# Designing a nanobody against MPRIP

Our target was human myosin phosphatase Rho-interacting protein (MPRIP).

Target sequence: KPIYGGWLLLAPDGTDFDNPVHRSRKWQRRFFILYEHGLLRYALDEMPTTLPQGTINMNQCTDVVDGEGRTGQKFSLCILTPEKEHFIRAETKEIVSGWLEMLMVYPR

Starting nanobody, numbered sequentially along the chain: EVQLVESGGGLVQPGGSLRLSCAASGFTFSRYAMAWYRQAPGKGRELVARIYSGGSTYYADSVKGRFTISRDNAKNTLYLQMNSLRPEDTAVYYCAAKLYYGRIDYTESAYDYWGQGTLVTVSS

Predicted structure:
């Protein structure tokens, strides 16, 4: 059952923000859906039935932290999992704060 | 200031047609899901149709095949084409907008903005 959602910008997979060439990469607009069982999936449109471009298992998430220091972008978050780091960015502080509130319950 | 202004309501005979419009201003129209709700006398509001920001649609069973929701993002306008109207379609019709941030549900309480409504009367 989906419980939270919205449009966010997602940094391309494999972006290394310490590499200046990577910092110029275009962030990808994706519609994120958080399901009550902890799956965070993202897709090209807001329909729940659209085939996802990717997923993040929040049950394996180790931390959710402010992303500005790493990304150089306001209103960004870093979602840390054992497999990789995911970087998302919102348009406003209100939007990113709502996402942080929802996602902060997962890290252990 | 956000505004949604409905127009196009009126008196029509059973079997007739009407087209409703909802002019939107004060927000980025293309980023919102839009919906038409209606409220008949003595009843609660009910969903009639929804159109997602990407153009996909949903219809209540009672209007499928008769009503068509559409949007023109260049004109910031939502439409409802109502064909084969029946007396039970008599209601005040409301335009609503939902920004897809936050909790995902489609109850009327989840919509961010609402218009004032336009009356549709289907009667002989």

All structures and binding outcomes here came from a computer model and its scoring of the interface, and none was measured.

## 1. Positions 53 and 101

We began with p.Ser53Val in the nanobody's CDR2 loop and p.Tyr101Ile in CDR3, exchanging two hydroxyl-bearing side chains for branched hydrocarbons. Neither old residue had assignable contacts, because the starting design could not be placed reliably on the target.

The variant ranked just as poorly, and its placement was also uncertain. The starting design remained the parent sequence, the best so far and the basis for further mutations.

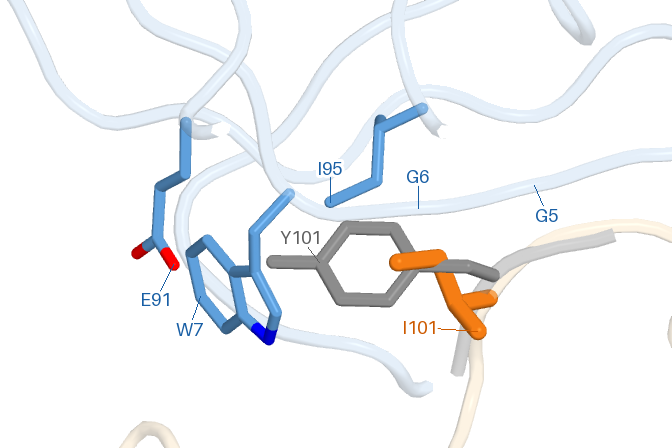
The p.Tyr101Ile site, with the old side chain in gray, the new one in orange, and target Gly5, Gly6, Trp7, Glu91 and Ile95 in blue. In every panel, a dashed line is a polar contact in that particular model; only those that persist from model to model count as bonds in the text.

## 2. Positions 31, 58 and 105

Next, p.Arg31Asp reversed a charge in CDR1, p.Tyr58Ser removed a ring from CDR2, and p.Asp105Pro constrained the CDR3 backbone. What the old residues touched was unknown.

Predicted binding was no better, so we kept the parent sequence. No dependable arrangement emerged to tell us why.

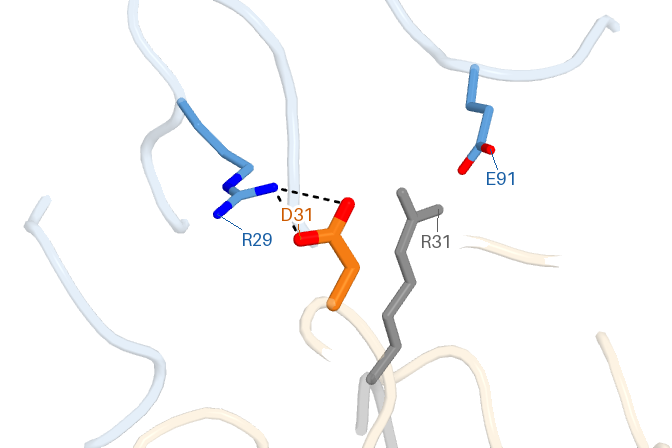
The p.Arg31Asp site with target Arg29 and Glu91.

## 3. Positions 28, 31 and 108

Here p.Thr28Arg and p.Arg31Asp rearranged the charges of CDR1, while p.Glu108Pro removed an acid from CDR3. Again, the original residues had no clear partners.

This variant ranked as low as the parent sequence and was dropped. Its binding geometry stayed unresolved.

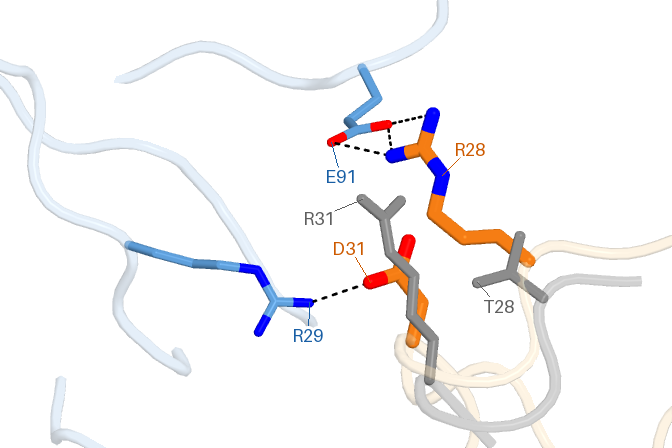
Mutations p.Arg31Asp and p.Thr28Arg with target Arg29 and Glu91.

## 4. Positions 28, 31 and 98

The same pair, p.Thr28Arg and p.Arg31Asp, then came with p.Lys98Arg, which kept a positive charge in CDR3 but spread it over a broader group. None of the three old side chains had established contacts.

Once more the ranking did not move, and we had no trustworthy interface to interpret. The parent sequence stood.

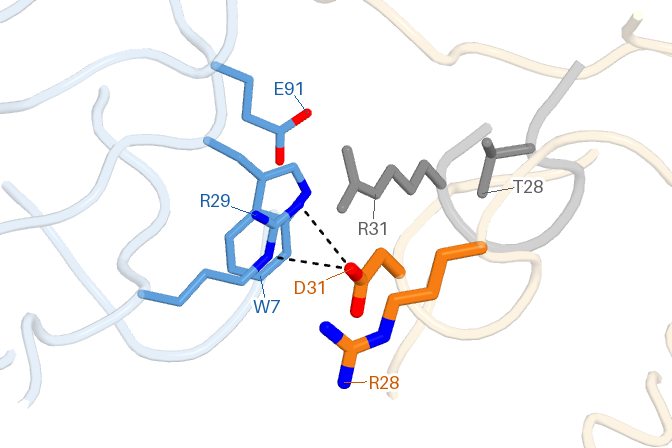
Mutations p.Arg31Asp and p.Thr28Arg with target Trp7, Arg29 and Glu91.

## 5. Positions 28, 30 and 31

This variant put a base, an acid and an aromatic ring into CDR1 through p.Thr28Arg, p.Ser30Asp and p.Arg31Tyr. The loop's original contacts were still undefined.

It was an equally poor predicted binder, with no settled position on the target, and we left it behind.

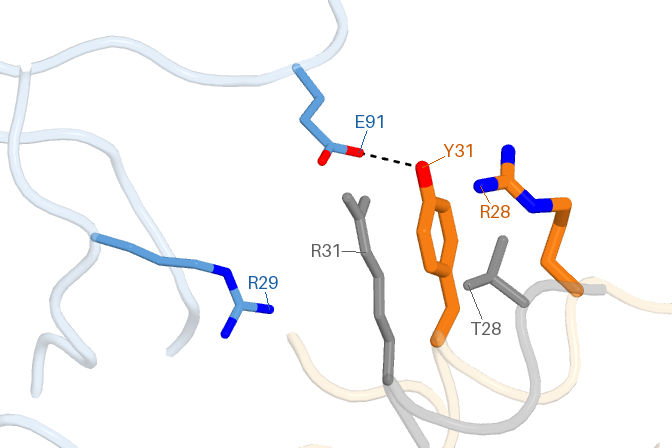
Mutations p.Arg31Tyr and p.Thr28Arg with target Arg29 and Glu91.

## 6. Positions 28 and 31

What about p.Thr28Arg and p.Arg31Asp by themselves? As before, we could assign no partners to the old threonine or arginine.

The pair ranked better and entered the parent sequence. Placement remained uncertain, so contacts could not explain the gain, and neither mutation could be credited alone. In hindsight, the extra CDR3 mutations in variants 3 and 4 had apparently cancelled the benefit, even the conservative swap of lysine for arginine.

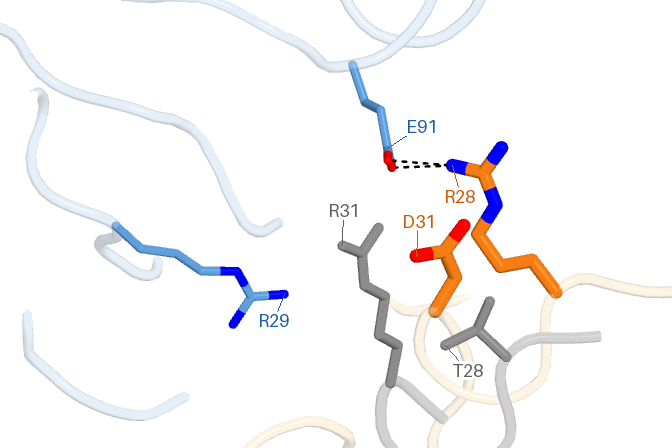
The p.Arg31Asp and p.Thr28Arg sites with target Arg29 and Glu91.

## 7. Positions 28, 30 and 31

Now p.Arg28Thr and p.Asp31Arg restored the original residues, while p.Ser30Asp put an acid between them. The parent sequence offered no reliable contacts at these CDR1 sites.

The variant was inferior by the score and was discarded. Its geometry was unclear too, but the result suggested that an acid at position 30 could not substitute for the nanobody's Arg28 and Asp31.

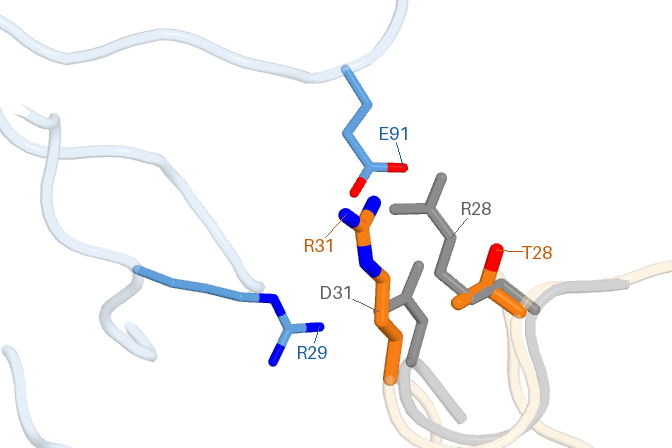
Mutations p.Asp31Arg and p.Arg28Thr with target Arg29 and Glu91, the old binder overlaid on the new pose.

## 8. Position 101

Back in CDR3, p.Tyr101Thr replaced a large aromatic side chain, whose contacts were undetermined, with a small polar one.

This single mutation was predicted to strengthen binding greatly, and we carried it forward. The nanobody now had a defined position, in which Thr101 only grazed target Gly5 and Gly6. With so little contact from threonine itself, the gain probably came from removing a rigid ring that fitted poorly against this target strand.

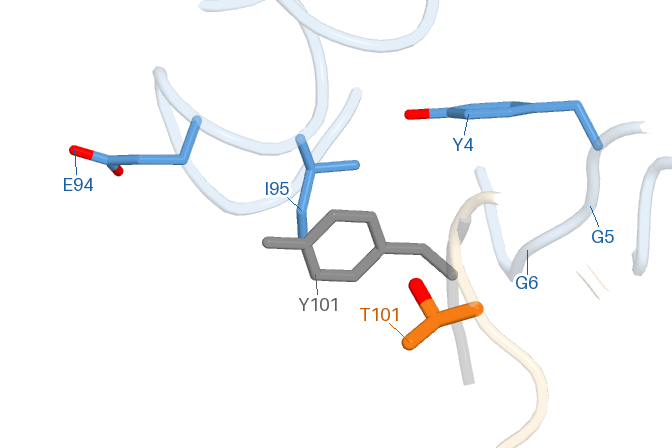
The p.Tyr101Thr site with target Tyr4, Gly5, Gly6, Glu94 and Ile95.

## 9. Position 30

The mutation p.Ser30His introduced an imidazole ring into CDR1, where serine had made no persistent contact with the target.

The variant ranked far worse, so serine stayed. The model could no longer place the nanobody with confidence, leaving the cause unexplained. Evidently a position without steady contacts was not necessarily free to change.

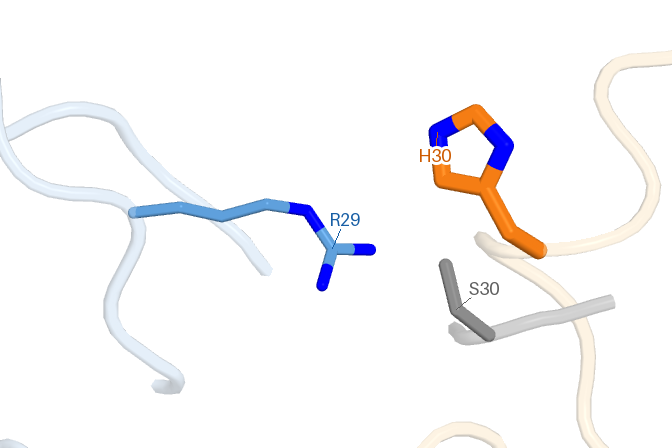
The p.Ser30His site with target Arg29.

## 10. Positions 99 and 104

Two aliphatic CDR3 residues became aromatic with p.Leu99Trp and p.Ile104Phe. Leu99 had brushed target Trp7, while Ile104 had rested against target Pro2, Tyr4 and Gly5.

This was expected to be a much weaker binder, and we did not keep it. The nanobody shifted, and Trp99 met target Ile95. Phe104 lay against target Pro2, Ile3, Tyr4, Phe31, Ile33 and Pro48, with a backbone-to-backbone hydrogen bond to Ile3. CDR2 also gained hydrogen bonds to target Trp7 and Glu46.

In CDR1, Arg28 moved away from the like charge of target Arg29, but Asp31 lost its packing and backbone hydrogen bond with target Trp7 and approached the negative target Glu91. The larger rings may have gained local contact at the expense of the overall fit, though we could not separate their effects.

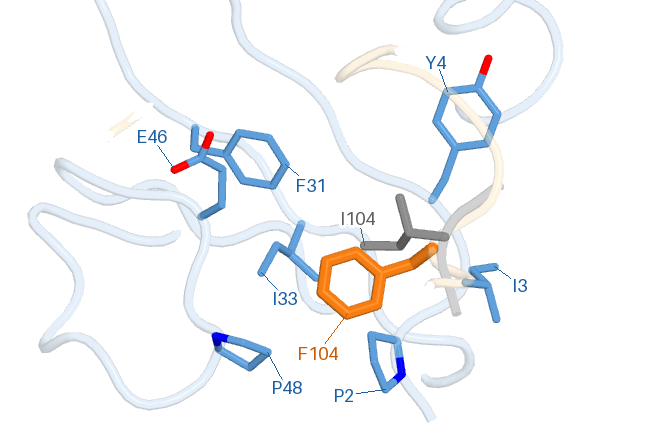
The p.Ile104Phe site with target Pro2, Ile3, Tyr4, Phe31, Ile33, Glu46 and Pro48.

## 11. Positions 101 and 106

Also in CDR3, p.Thr101Tyr was combined with p.Tyr106Trp. Thr101 had lightly touched target Gly5 and Gly6. Tyr106 had packed against target Pro2 and Pro48 and hydrogen-bonded to the backbone of target Glu46.

The combination was predicted to weaken binding sharply, and the parent sequence was retained. No reliable placement survived. Given variant 8, the returning tyrosine was a likely cause, although tryptophan also removed the hydroxyl at position 106.

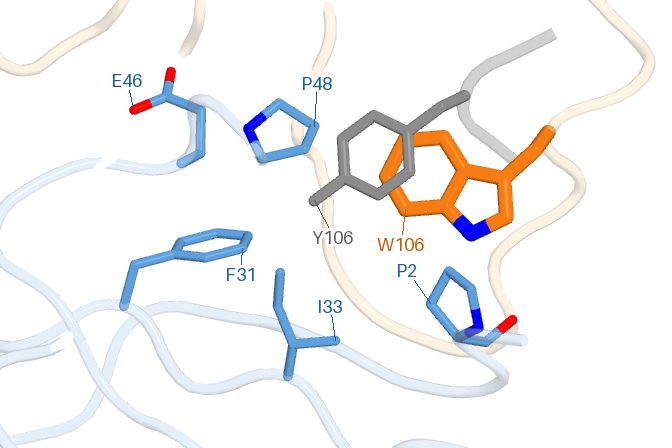
The p.Tyr106Trp site with target Pro2, Phe31, Ile33, Glu46 and Pro48.

## 12. Positions 30 and 33

In CDR1, p.Ser30His was now paired with p.Ala33Thr. Ser30 had lacked a steady partner, and Ala33 had hydrogen-bonded through its backbone to target Glu46.

This was a better predicted binder and became the parent sequence. His30 packed against target Arg29 and hydrogen-bonded to it. Thr33 kept the backbone bond to target Glu46 and added one through its hydroxyl. Elsewhere, nanobody Ser53 lost a hydrogen bond to that glutamate but settled against target Trp7, and Tyr106 reached target Ile33.

Only Thr33 distinguished this variant from variant 9, so it made the difference when histidine was present. Its extra hold on the glutamate plausibly steadied CDR1 enough for His30 to be accommodated.

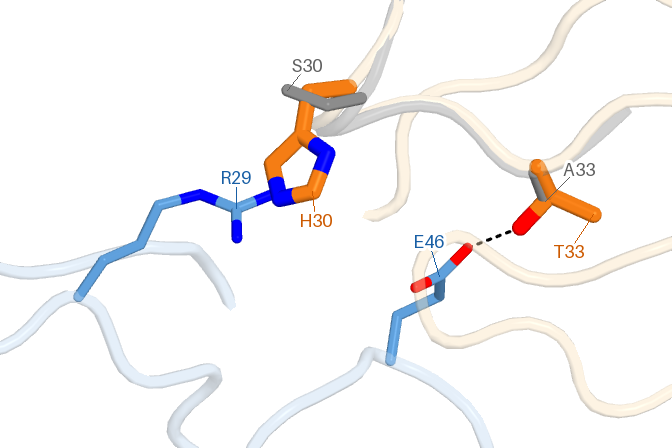
Mutations p.Ala33Thr and p.Ser30His with target Arg29 and Glu46.

## 13. Positions 30, 101 and 109, with Thr30

Then came p.His30Thr in CDR1, with p.Thr101Arg and p.Ser109Gly in CDR3. His30 had engaged target Arg29, Thr101 had skimmed target Gly5 and Gly6, and Ser109 had made no lasting contact.

The variant was far inferior by the score and was set aside. Its position on the target became uncertain, and this comparison alone could not tell us which mutation was responsible.

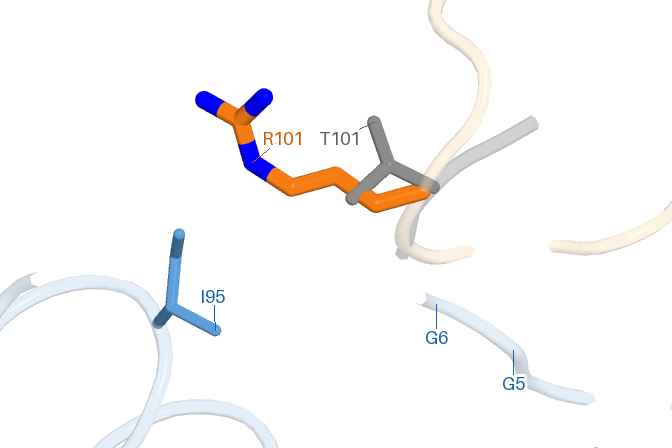
The p.Thr101Arg site with target Gly5, Gly6 and Ile95.

## 14. Positions 30, 101 and 109, with Ser30

Here p.His30Ser accompanied p.Thr101Arg and p.Ser109Gly. These again replaced the histidine on target Arg29, the threonine beside target Gly5 and Gly6, and a serine with no regular partner.

The variant ranked about level with the parent sequence, which stayed in place. Ser30 lightly touched target Trp7, Arg101 packed against target Ile95, and Gly109 made no steady contact. Nanobody Ser53 regained its hydrogen bond to target Glu46 and lost its packing on Trp7.

Variants 13 and 14 differed only at position 30, so threonine's branched side chain may have disturbed CDR1. Size alone also seemed not to govern position 101, where flexible arginine perhaps found room that tyrosine could not.

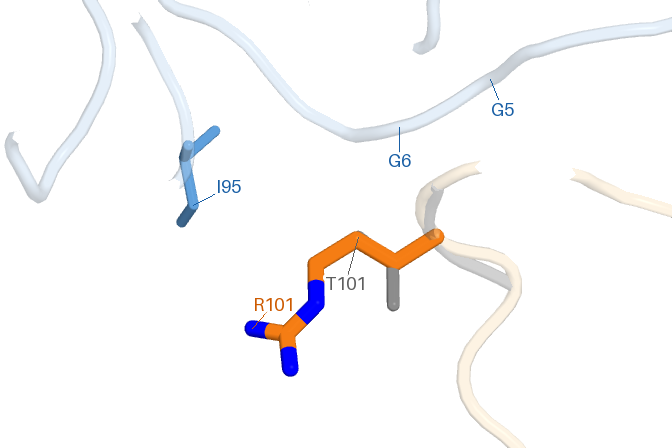
Mutation p.Thr101Arg with target Gly5, Gly6 and Ile95.

## What the predictions favored

The best design was variant 12, carrying p.Thr28Arg, p.Ser30His, p.Arg31Asp, p.Ala33Thr and p.Tyr101Thr. It ranked far better than the start and had a confidently modelled interface.

Final sequence: EVQLVESGGGLVQPGGSLRLSCAASGFRFHDYTMAWYRQAPGKGRELVARIYSGGSTYYADSVKGRFTISRDNAKNTLYLQMNSLRPEDTAVYYCAAKLYTGRIDYTESAYDYWGQGTLVTVSS

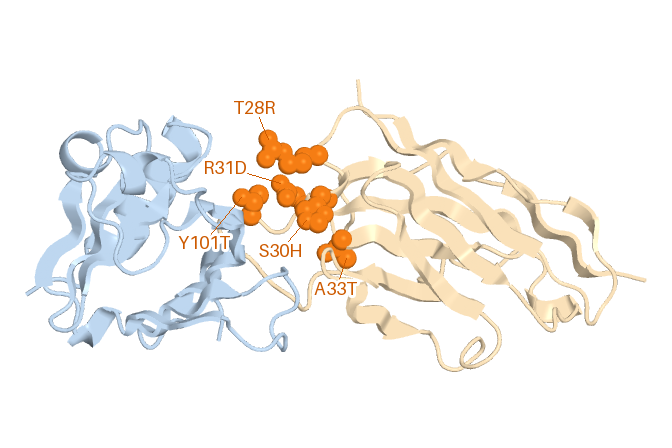
The whole final complex, with the target in pale blue, the binder in pale orange, and side chains that differ from the start as orange spheres.

So what did this target want? In CDR1, the predictions favored complementary charges: Arg28 formed a salt bridge with target Glu91, and Asp31 formed one with target Arg29 while resting on Trp7. They also favored hydrogen bonding around the target's acidic loop, where Thr33 and the Ser53 backbone engaged target Glu46, and the Gly54 backbone engaged target Asp45. Aromatic side chains packed nearby, Tyr52 against target Glu46 and Met47, and Tyr100 against target Phe31 and Glu46.

In CDR3, the favored arrangement had a small threonine at 101 and Gly102 bonded backbone to backbone with target Gly5. Arg103 lay against target Tyr4 and Met102, aliphatic Ile104 covered target Pro2, Tyr4 and Gly5, and Tyr106 supplied both ring packing and a hydrogen bond.

The predictions argued against tyrosine at 101, against enlarging 99 and 104 together into aromatics, and, in the settings tried, against Thr30 or His30 without Thr33. Overall, they favored side chains that let CDR1 and CDR3 fit the target together over extra bulk in one loop.